# Nanobody replacements against a ChuX/HutX family protein

The target was a ChuX/HutX family heme-like substrate-binding protein from the Burkholderia cepacia complex.

Target sequence: MAALRRDFTTLRTERKLRHRDAAATLGVSEGEALAAFVGEHVVRLDARFVELYEAIPLLGTVMTLTRNEAAVHEKIGQFEKMSHDGQVGLALGSAIDLRIFYGKWASAFAVREASEQGGERKSLQFFDAQGTAITKLY

Starting nanobody, numbered sequentially rather than by an antibody scheme: QVQLVESGGGLVQAGGSLRLSCAASGSISDSNNLGWYRQAPGKQRELVAAIIGGIIPAYADSVKGRFTLSRDNAKNTVYLQMNSLKPEDTAVYYCNVLDSGLYWGQGTQVTVSS

The predicted pose of the binder on its target:
Amino acid sequence: MAALRRDFTTLRTERKLRHRDAAATLGVSEGEALAAFVGEHVVRLDARFVELYEAIPLLGTVMTLTRNEAAVHEKIGQFEKMSHDGQVGLALGSAIDLRIFYGKWASAFAVREASEQGGERKSLQFFDAQGTAITKLY
Amino acid sequence: QVQLVESGGGLVQAGGSLRLSCAASGSISDSNNLGWYRQAPGKQRELVAAIIGGIIPAYADSVKGRFTLSRDNAKNTVYLQMNSLKPEDTAVYYCNVLDSGLYWGQGTQVTVSS
């Protein structure tokens, strides 16, 4: 972990790589790279994904991001009502509609980062068992 | 498992303030997602405030701007500062972790008179 933190920080600061690109350069998953900073600007959350998403409507307006190798979807809005049936979640609203399958989810992090505007940017980030990003909330 | 005990409720006039306390039996970890729920007579329990990962606050629309959640790690205590109270805020208030566990404490009664 200490070596990974150092190498990742060097890539981010000296080569200005984005988080995903720095992780790829080091041959680690995005989730693995993020986990190296737990206790600094990253908090690993308990893996209670249904319960976490029951609280998401209380965040107000967010940008929800879902991406894979072929597409990125970003939507700004509020989660209005969550409903759950076991490990399946349904978000229905005027801005955000999602069907969520928590069975593939493995980890969650709360992240604080410096914003380019000089403030602080917070996010929730969710990963599968391989450390591949599933979705993020900004 | 952290045990959580609520206190600080009472009778208050509309427009008044109360501060609820949630005392933990052990150290509260940042990985714990803590929330305040309330249950009014004849209604289902609802989440009104939470702090995710110790860093991301969340509030129900009905209390936003009036309620403030804070945490004192040195005292293993979470607080809910409730300002501009309304009769609609009358309920038993509970704190708990955001997990689907079946255990709930006794809660603390908040009664807001008109």

Every structure and binding outcome here came from prediction, not measurement.

## Round 1: I52V

It seemed that I52V left predicted affinity far lower than that of the starting baseline. The binder's Ile52, in CDR2, had rested against target Leu45 and Leu124, and the valine variant could not be placed reliably. Valine is one carbon shorter, so this greasy patch probably needed isoleucine's reach.

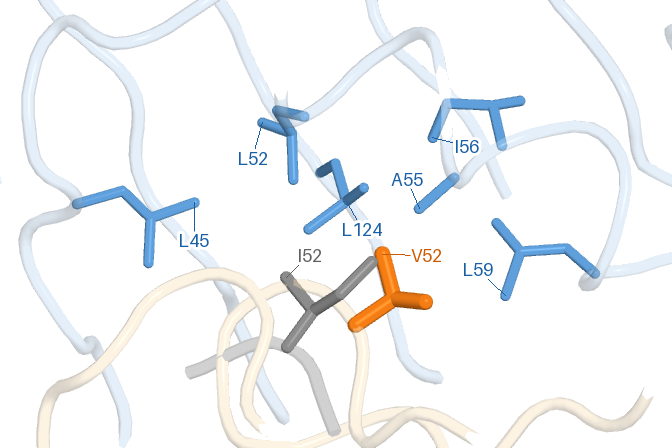
I52V near target Leu45, Leu52 and Leu124, with the old side chain gray, the new one orange and target residues blue. Here and below, any dashes link polar atoms that lie close in one sampled model; the text follows the consensus of the predictions, so the two can differ.

## Round 2: S31N+Y59F+L98Y+S100G

S31N+Y59F+L98Y+S100G appeared to hurt predicted binding badly. Binder Ser31 and Tyr59 had made backbone hydrogen bonds with target Asp46 and Leu58, respectively, while CDR3's Leu98 and Ser100 had grazed target Glu51. No dependable pose emerged, and no single replacement could be blamed.

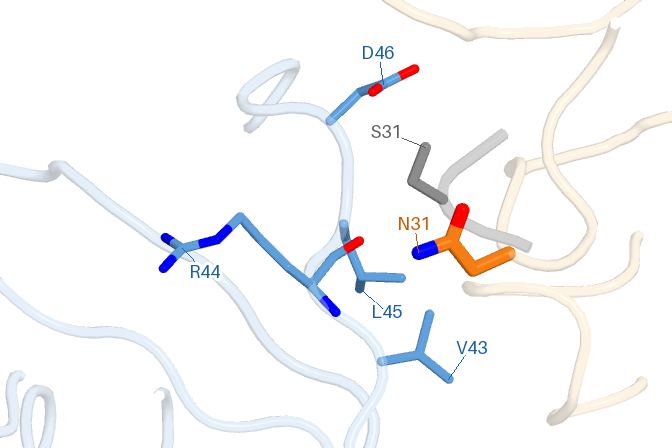
S31N laid onto the earlier pose, beside target Val43, Arg44, Leu45 and Asp46.

## Round 3: S31A

When S31A was introduced, the modelled complex was about as tight as before, and the baseline stayed. Binder Ser31, in CDR1, had bonded backbone to backbone with target Asp46, whereas alanine only brushed the stretch from Val43 to Asp46. Apparently neither that bond nor the serine hydroxyl was essential here.

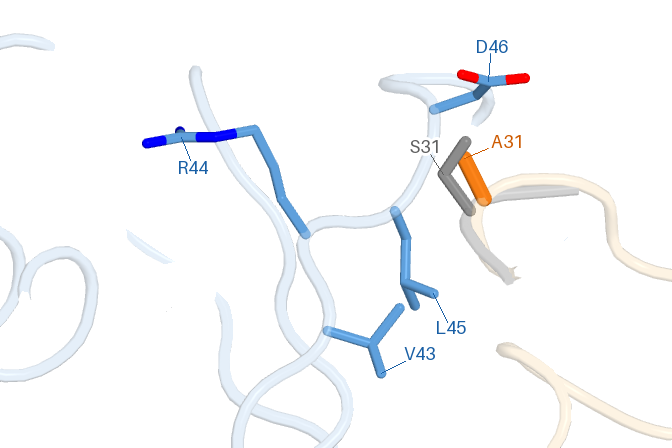
S31A beside target Val43, Arg44, Leu45 and Asp46.

## Round 4: S31W+N32R+Y59T+L98R

Against the baseline, S31W+N32R+Y59T+L98R was predicted to be much weaker. Binder Ser31 and Asn32 had both hydrogen-bonded to target Asp46, Tyr59 had paired with the backbone of target Leu58, and Leu98 had lain near target Arg48. Crowding in CDR1 or repulsion between arginines could have contributed, but the variant's position was too uncertain to tell.

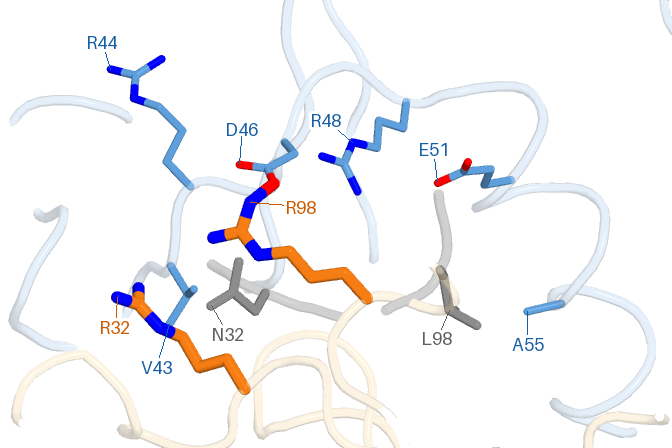
L98R and N32R with target Asp46, Arg48 and Glu51.

## Round 5: D30T+I55V

Following D30T+I55V, the complex showed severely impaired binding in the prediction. Binder Asp30 had leaned on target Val43, while Ile55 had covered target Ala110 and Arg112 and made a backbone hydrogen bond to Lys122. Valine offers less surface for that strand face, but with two changes and no trustworthy pose, the cause remained open.

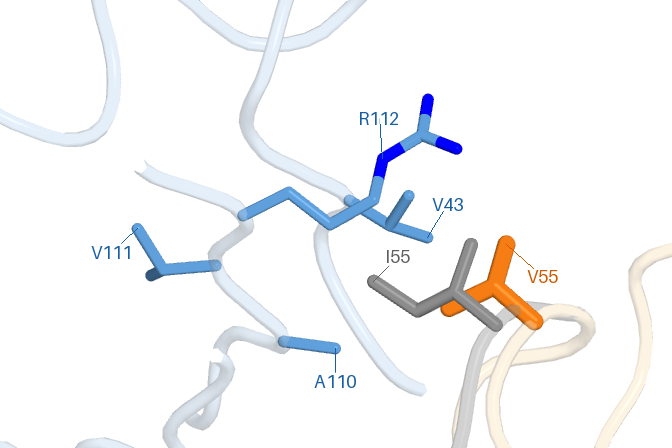
I55V laid onto the earlier pose, near target Val43, Ala110, Val111 and Arg112.

## Round 6: I56H

I56H left computed affinity lower. The binder's Ile56, in CDR2, had nestled against target Lys122 and Leu124. Histidine kept both contacts and added a hydrogen bond to the backbone of target Ser123, and binder Asn33 now met target Leu52. I inferred that an aliphatic side chain suited the leucine and the lysine's hydrocarbon stem better than a polar ring, even with the extra bond.

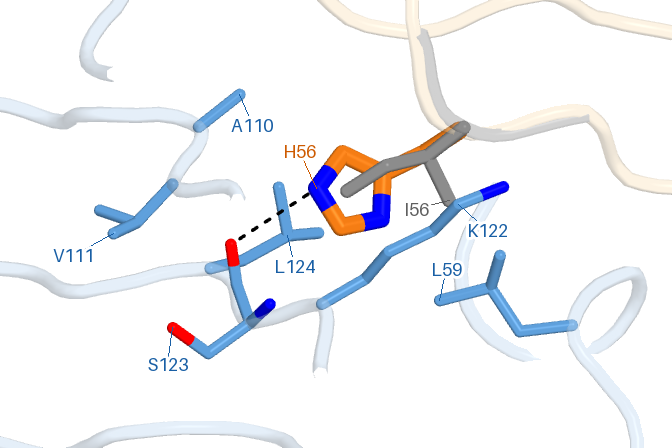
I56H with target Lys122, Ser123 and Leu124.

## Round 7: L98Y

L98Y seemed to hurt modelled binding. Binder Leu98 had only skimmed target Arg48, Glu51 and Ala55. Tyrosine hydrogen-bonded to Glu51, and binder Ile55 picked up target Val43. These gains did not explain the decline, though a bond to an exposed glutamate often earns little because water serves it equally well.

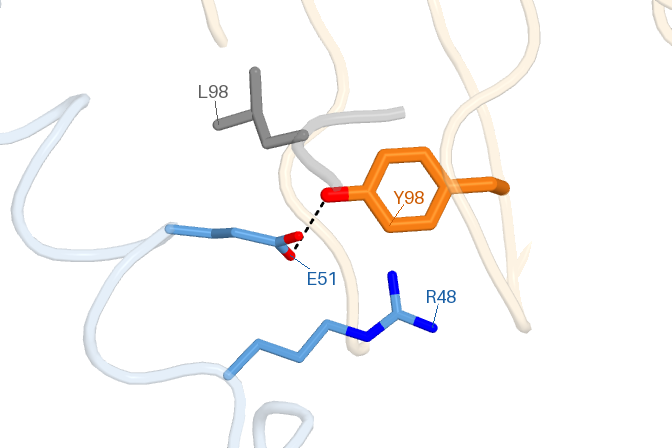
L98Y near target Arg48 and Glu51, with the old binder laid onto the new pose.

## Round 8: A58G

With A58G, the predicted complex was tighter, and this design became the baseline. The binder's Ala58, in CDR2, had pressed against target Leu58 and Leu59, which glycine only grazed. Elsewhere, binder Asp99 formed a salt bridge with target Arg48, while also approaching the like-charged Glu51. Removing the methyl group may have let the nanobody settle more comfortably against the target.

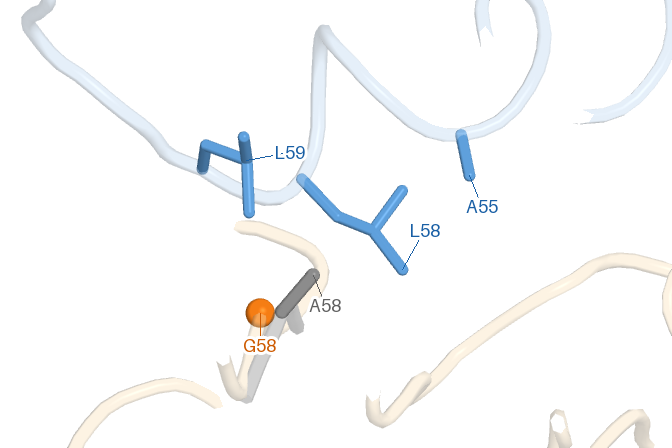
A58G facing target Ala55, Leu58 and Leu59.

## Round 9: I55F+D99R

I55F+D99R was computed to be stronger than the baseline and replaced it. Binder Phe55 kept isoleucine's contacts with target Ala110 and Arg112 and the backbone bond to Lys122, while also lying against Val43, Val111 and Lys122. In CDR3, Arg99 gave up the salt bridge and put a positive charge near target Arg48, although it removed the negative charge near Glu51. The ring's broader coverage looked the likelier benefit, but neither replacement was tested alone.

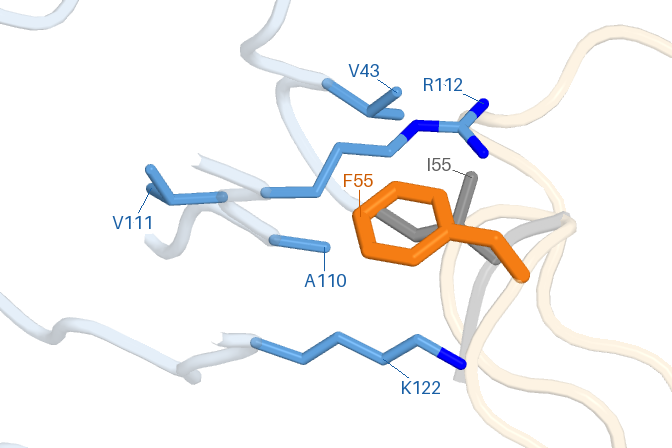
I55F with target Val43, Ala110, Val111, Arg112 and Lys122.

## Round 10: G58E+L98I+R99Y+S100I

After G58E+L98I+R99Y+S100I, predicted binding was greatly impaired, and no credible pose was found. In the baseline, binder Ser100 had been hydrogen-bonding to target Glu51, with Leu98 and Arg99 near target Arg48. Isoleucine lacks serine's hydroxyl, and Glu58 brought bulk and charge to a position facing two target leucines. Either might have mattered, as might the other two changes.

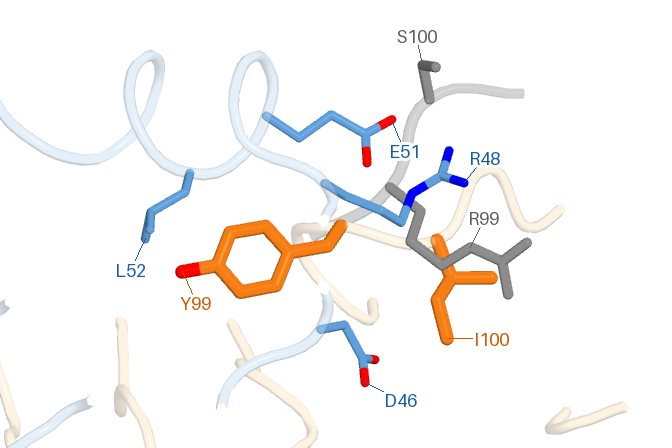
R99Y and S100I near target Asp46, Arg48, Glu51 and Leu52.

## Round 11: N33T+P57I+S100G+L102V

It appeared that N33T+P57I+S100G+L102V raised predicted affinity, and all four were carried into the baseline. Binder Thr33 sat against target Leu52, which asparagine had only brushed, while Ile57, like the proline before it, hardly engaged target Leu59. Gly100 traded serine's bonds to target Glu51 for backbone hydrogen bonds to Asp46 and Arg48. Val102 reached Glu51, whereas Leu102 had had no steady partner.

Binder Leu98 also closed in on target Arg48 and Glu51, and Ile56 gained target Leu59, although Phe55 lost target Val43. Glycine's flexibility may have helped CDR3 fit, but the credit belonged to the whole set.

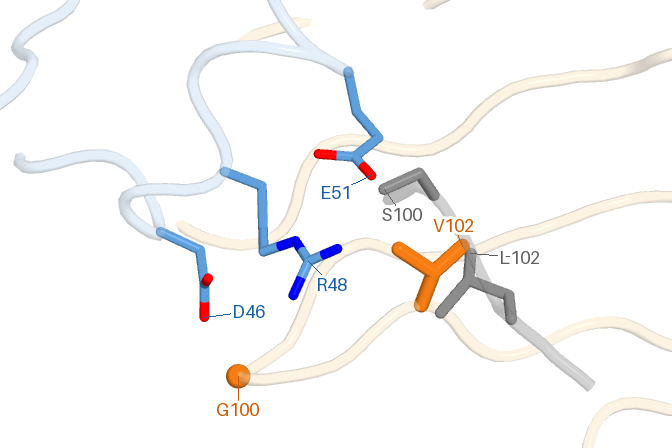
S100G and L102V near target Asp46, Arg48 and Glu51, with the old binder laid onto the new pose.

## Round 12: G53L+I57W+G58W+G100D

G53L+I57W+G58W+G100D looked very damaging to modelled binding. Binder Gly53 had lain close to target Val43, Leu45 and Ala110, Ile57 and Gly58 near target Leu59, and Gly100 against target Asp46 and Arg48. The variant could not be positioned with any certainty. Filling three glycine sites at once plausibly left too little room for a close approach.

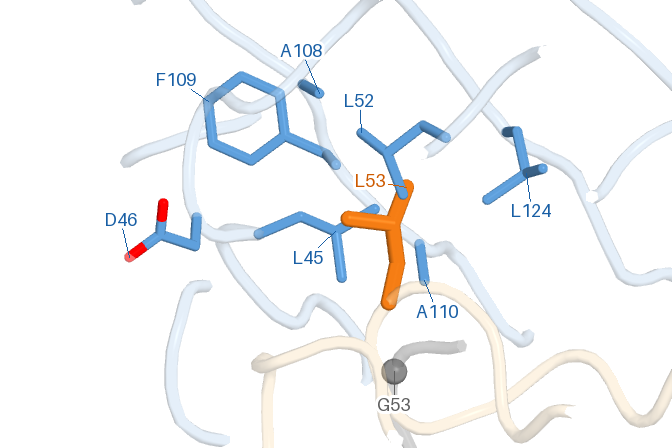
G53L laid onto the earlier pose, near target Leu45, Leu52, Ala110 and Leu124.

## Round 13: G53Y+G58Y+L98M+R99T

Once G53Y+G58Y+L98M+R99T was introduced, the predicted complex was far weaker, with no reliable pose. Binder Leu98 had been lying against target Arg48, Glu51 and Leu52, while Arg99 only grazed target Asp46. Large rings at the two CDR2 glycines, both facing hydrophobic target surface, suggested crowding again, although the CDR3 changes could not be excluded.

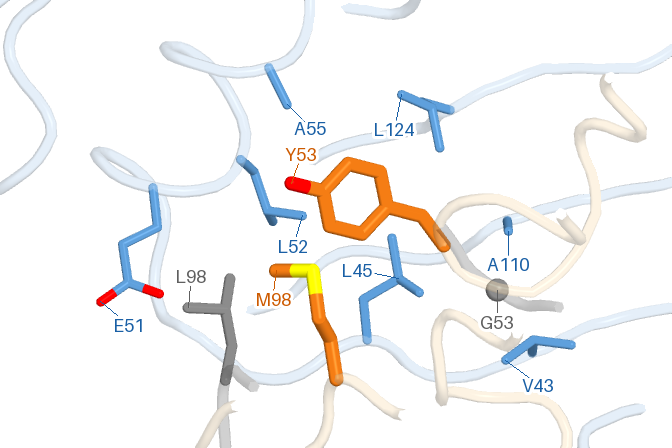
G53Y and L98M with target Val43, Leu45, Glu51, Leu52 and Ala110.

## Round 14: F55L+L98V

Compared with the baseline, F55L+L98V was predicted to be weaker. Binder Leu55 held on to target Lys122 but lost phenylalanine's contacts with Ala110, Val111 and Arg112. Val98 kept target Arg48 and Glu51 but no longer reached Leu52. Binder Ser31 and Gly100 lost hydrogen bonds to target Arg44 and Asp46, respectively, while Asn32 gained one to Asp46. Both smaller side chains covered less target, which probably contributed to the loss.

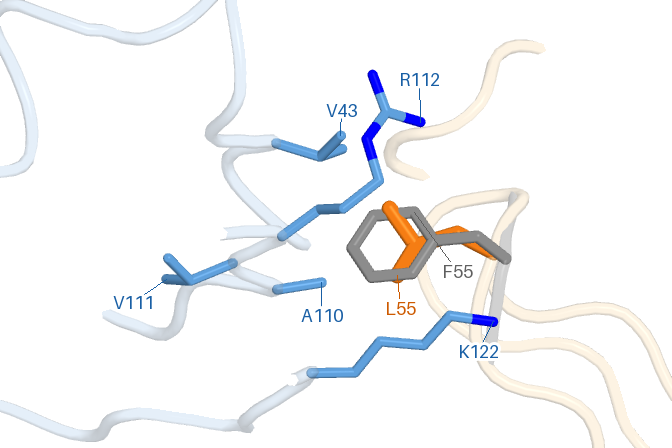
F55L with target Val43, Ala110, Val111, Arg112 and Lys122.

## Round 15: G58D

Following G58D, computed binding was sharply impaired. The binder's aspartate pushed against target Leu58 and Leu59, which glycine had only skimmed. Binder Tyr59 lost its backbone bond with target Leu58, and Ile56 lost target Leu59 and Lys122. A charged side chain against leucines is costly, and its bulk seemed to pry the neighbors away. This fitted glycine's advantage over alanine and the poor showing of the sets containing Glu58, Trp58 or Tyr58.

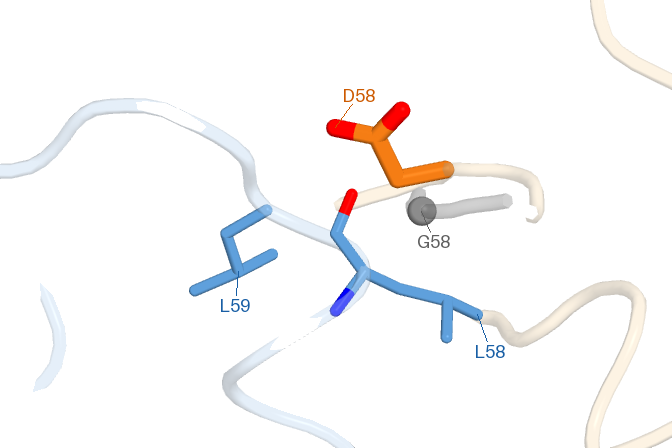
G58D facing target Leu58 and Leu59.

## Round 16: R99S

It seemed that R99S left predicted affinity about where it was, so the baseline stood. At binder position 99, arginine and serine alike only brushed target Asp46. Arginine's length and charge apparently contributed little in this design.

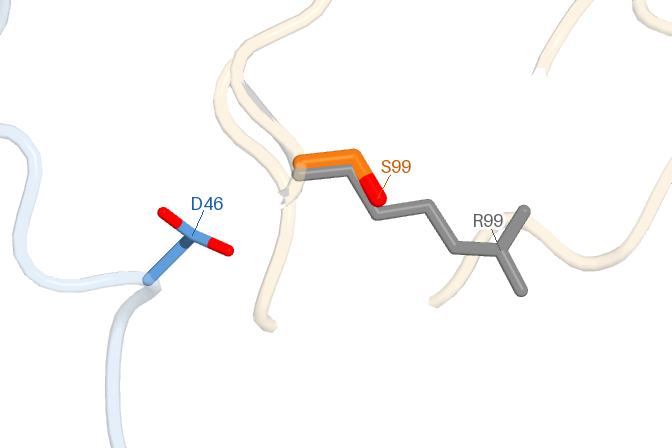
R99S near target Asp46.

## The final design and what the target wanted

The best design came from round 11 and carried N33T+I55F+P57I+A58G+D99R+S100G+L102V. It had a confidently modelled interface and was predicted to bind far better than the start.

Final sequence: QVQLVESGGGLVQAGGSLRLSCAASGSISDSNTLGWYRQAPGKQRELVAAIIGGFIIGYADSVKGRFTLSRDNAKNTVYLQMNSLKPEDTAVYYCNVLRGGVYWGQGTQVTVSS

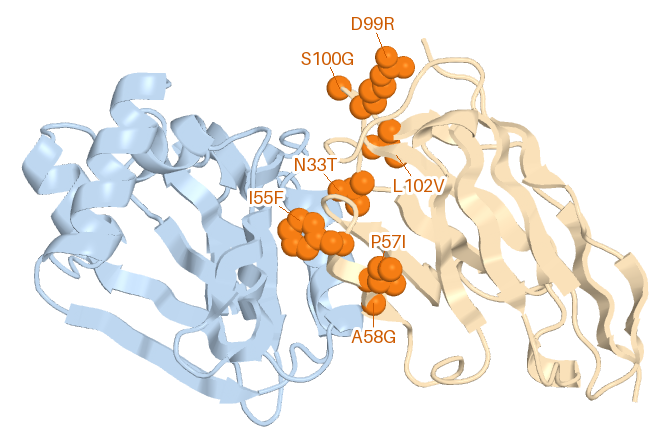
The final complex, with the target pale blue, the binder pale orange and side chains that differ from the start as orange spheres.

The predictions favored a hydrophobic CDR2, with isoleucine at binder position 52 against target Leu45 and Leu124, and another at 56 against Leu59, Lys122 and Leu124. Phenylalanine at 55, spread over target Ala110 to Arg112 and Lys122, looked preferable to aliphatic residues, though it was only tested alongside other changes. Glycine was favored at 58, next to binder Tyr59 and its backbone bond with target Leu58. Framework Leu47 also covered target Ala55 and Leu58.

In CDR3, the favored combination put Leu98 against target Arg48, Glu51 and Leu52, Val102 against Glu51, and the backbone of Gly100 within bonding reach of Asp46 and Arg48. In CDR1, Asp30 met target Val43 and Thr33 met Leu52. Binder position 31 tolerated alanine, and 99 tolerated serine.

The predictions argued against shortening binder Ile52, adding bulk or negative charge at 58 and, less certainly, filling Gly53. They also disfavored trading Ile56 or Leu98 for a polar ring, even when it brought a new hydrogen bond.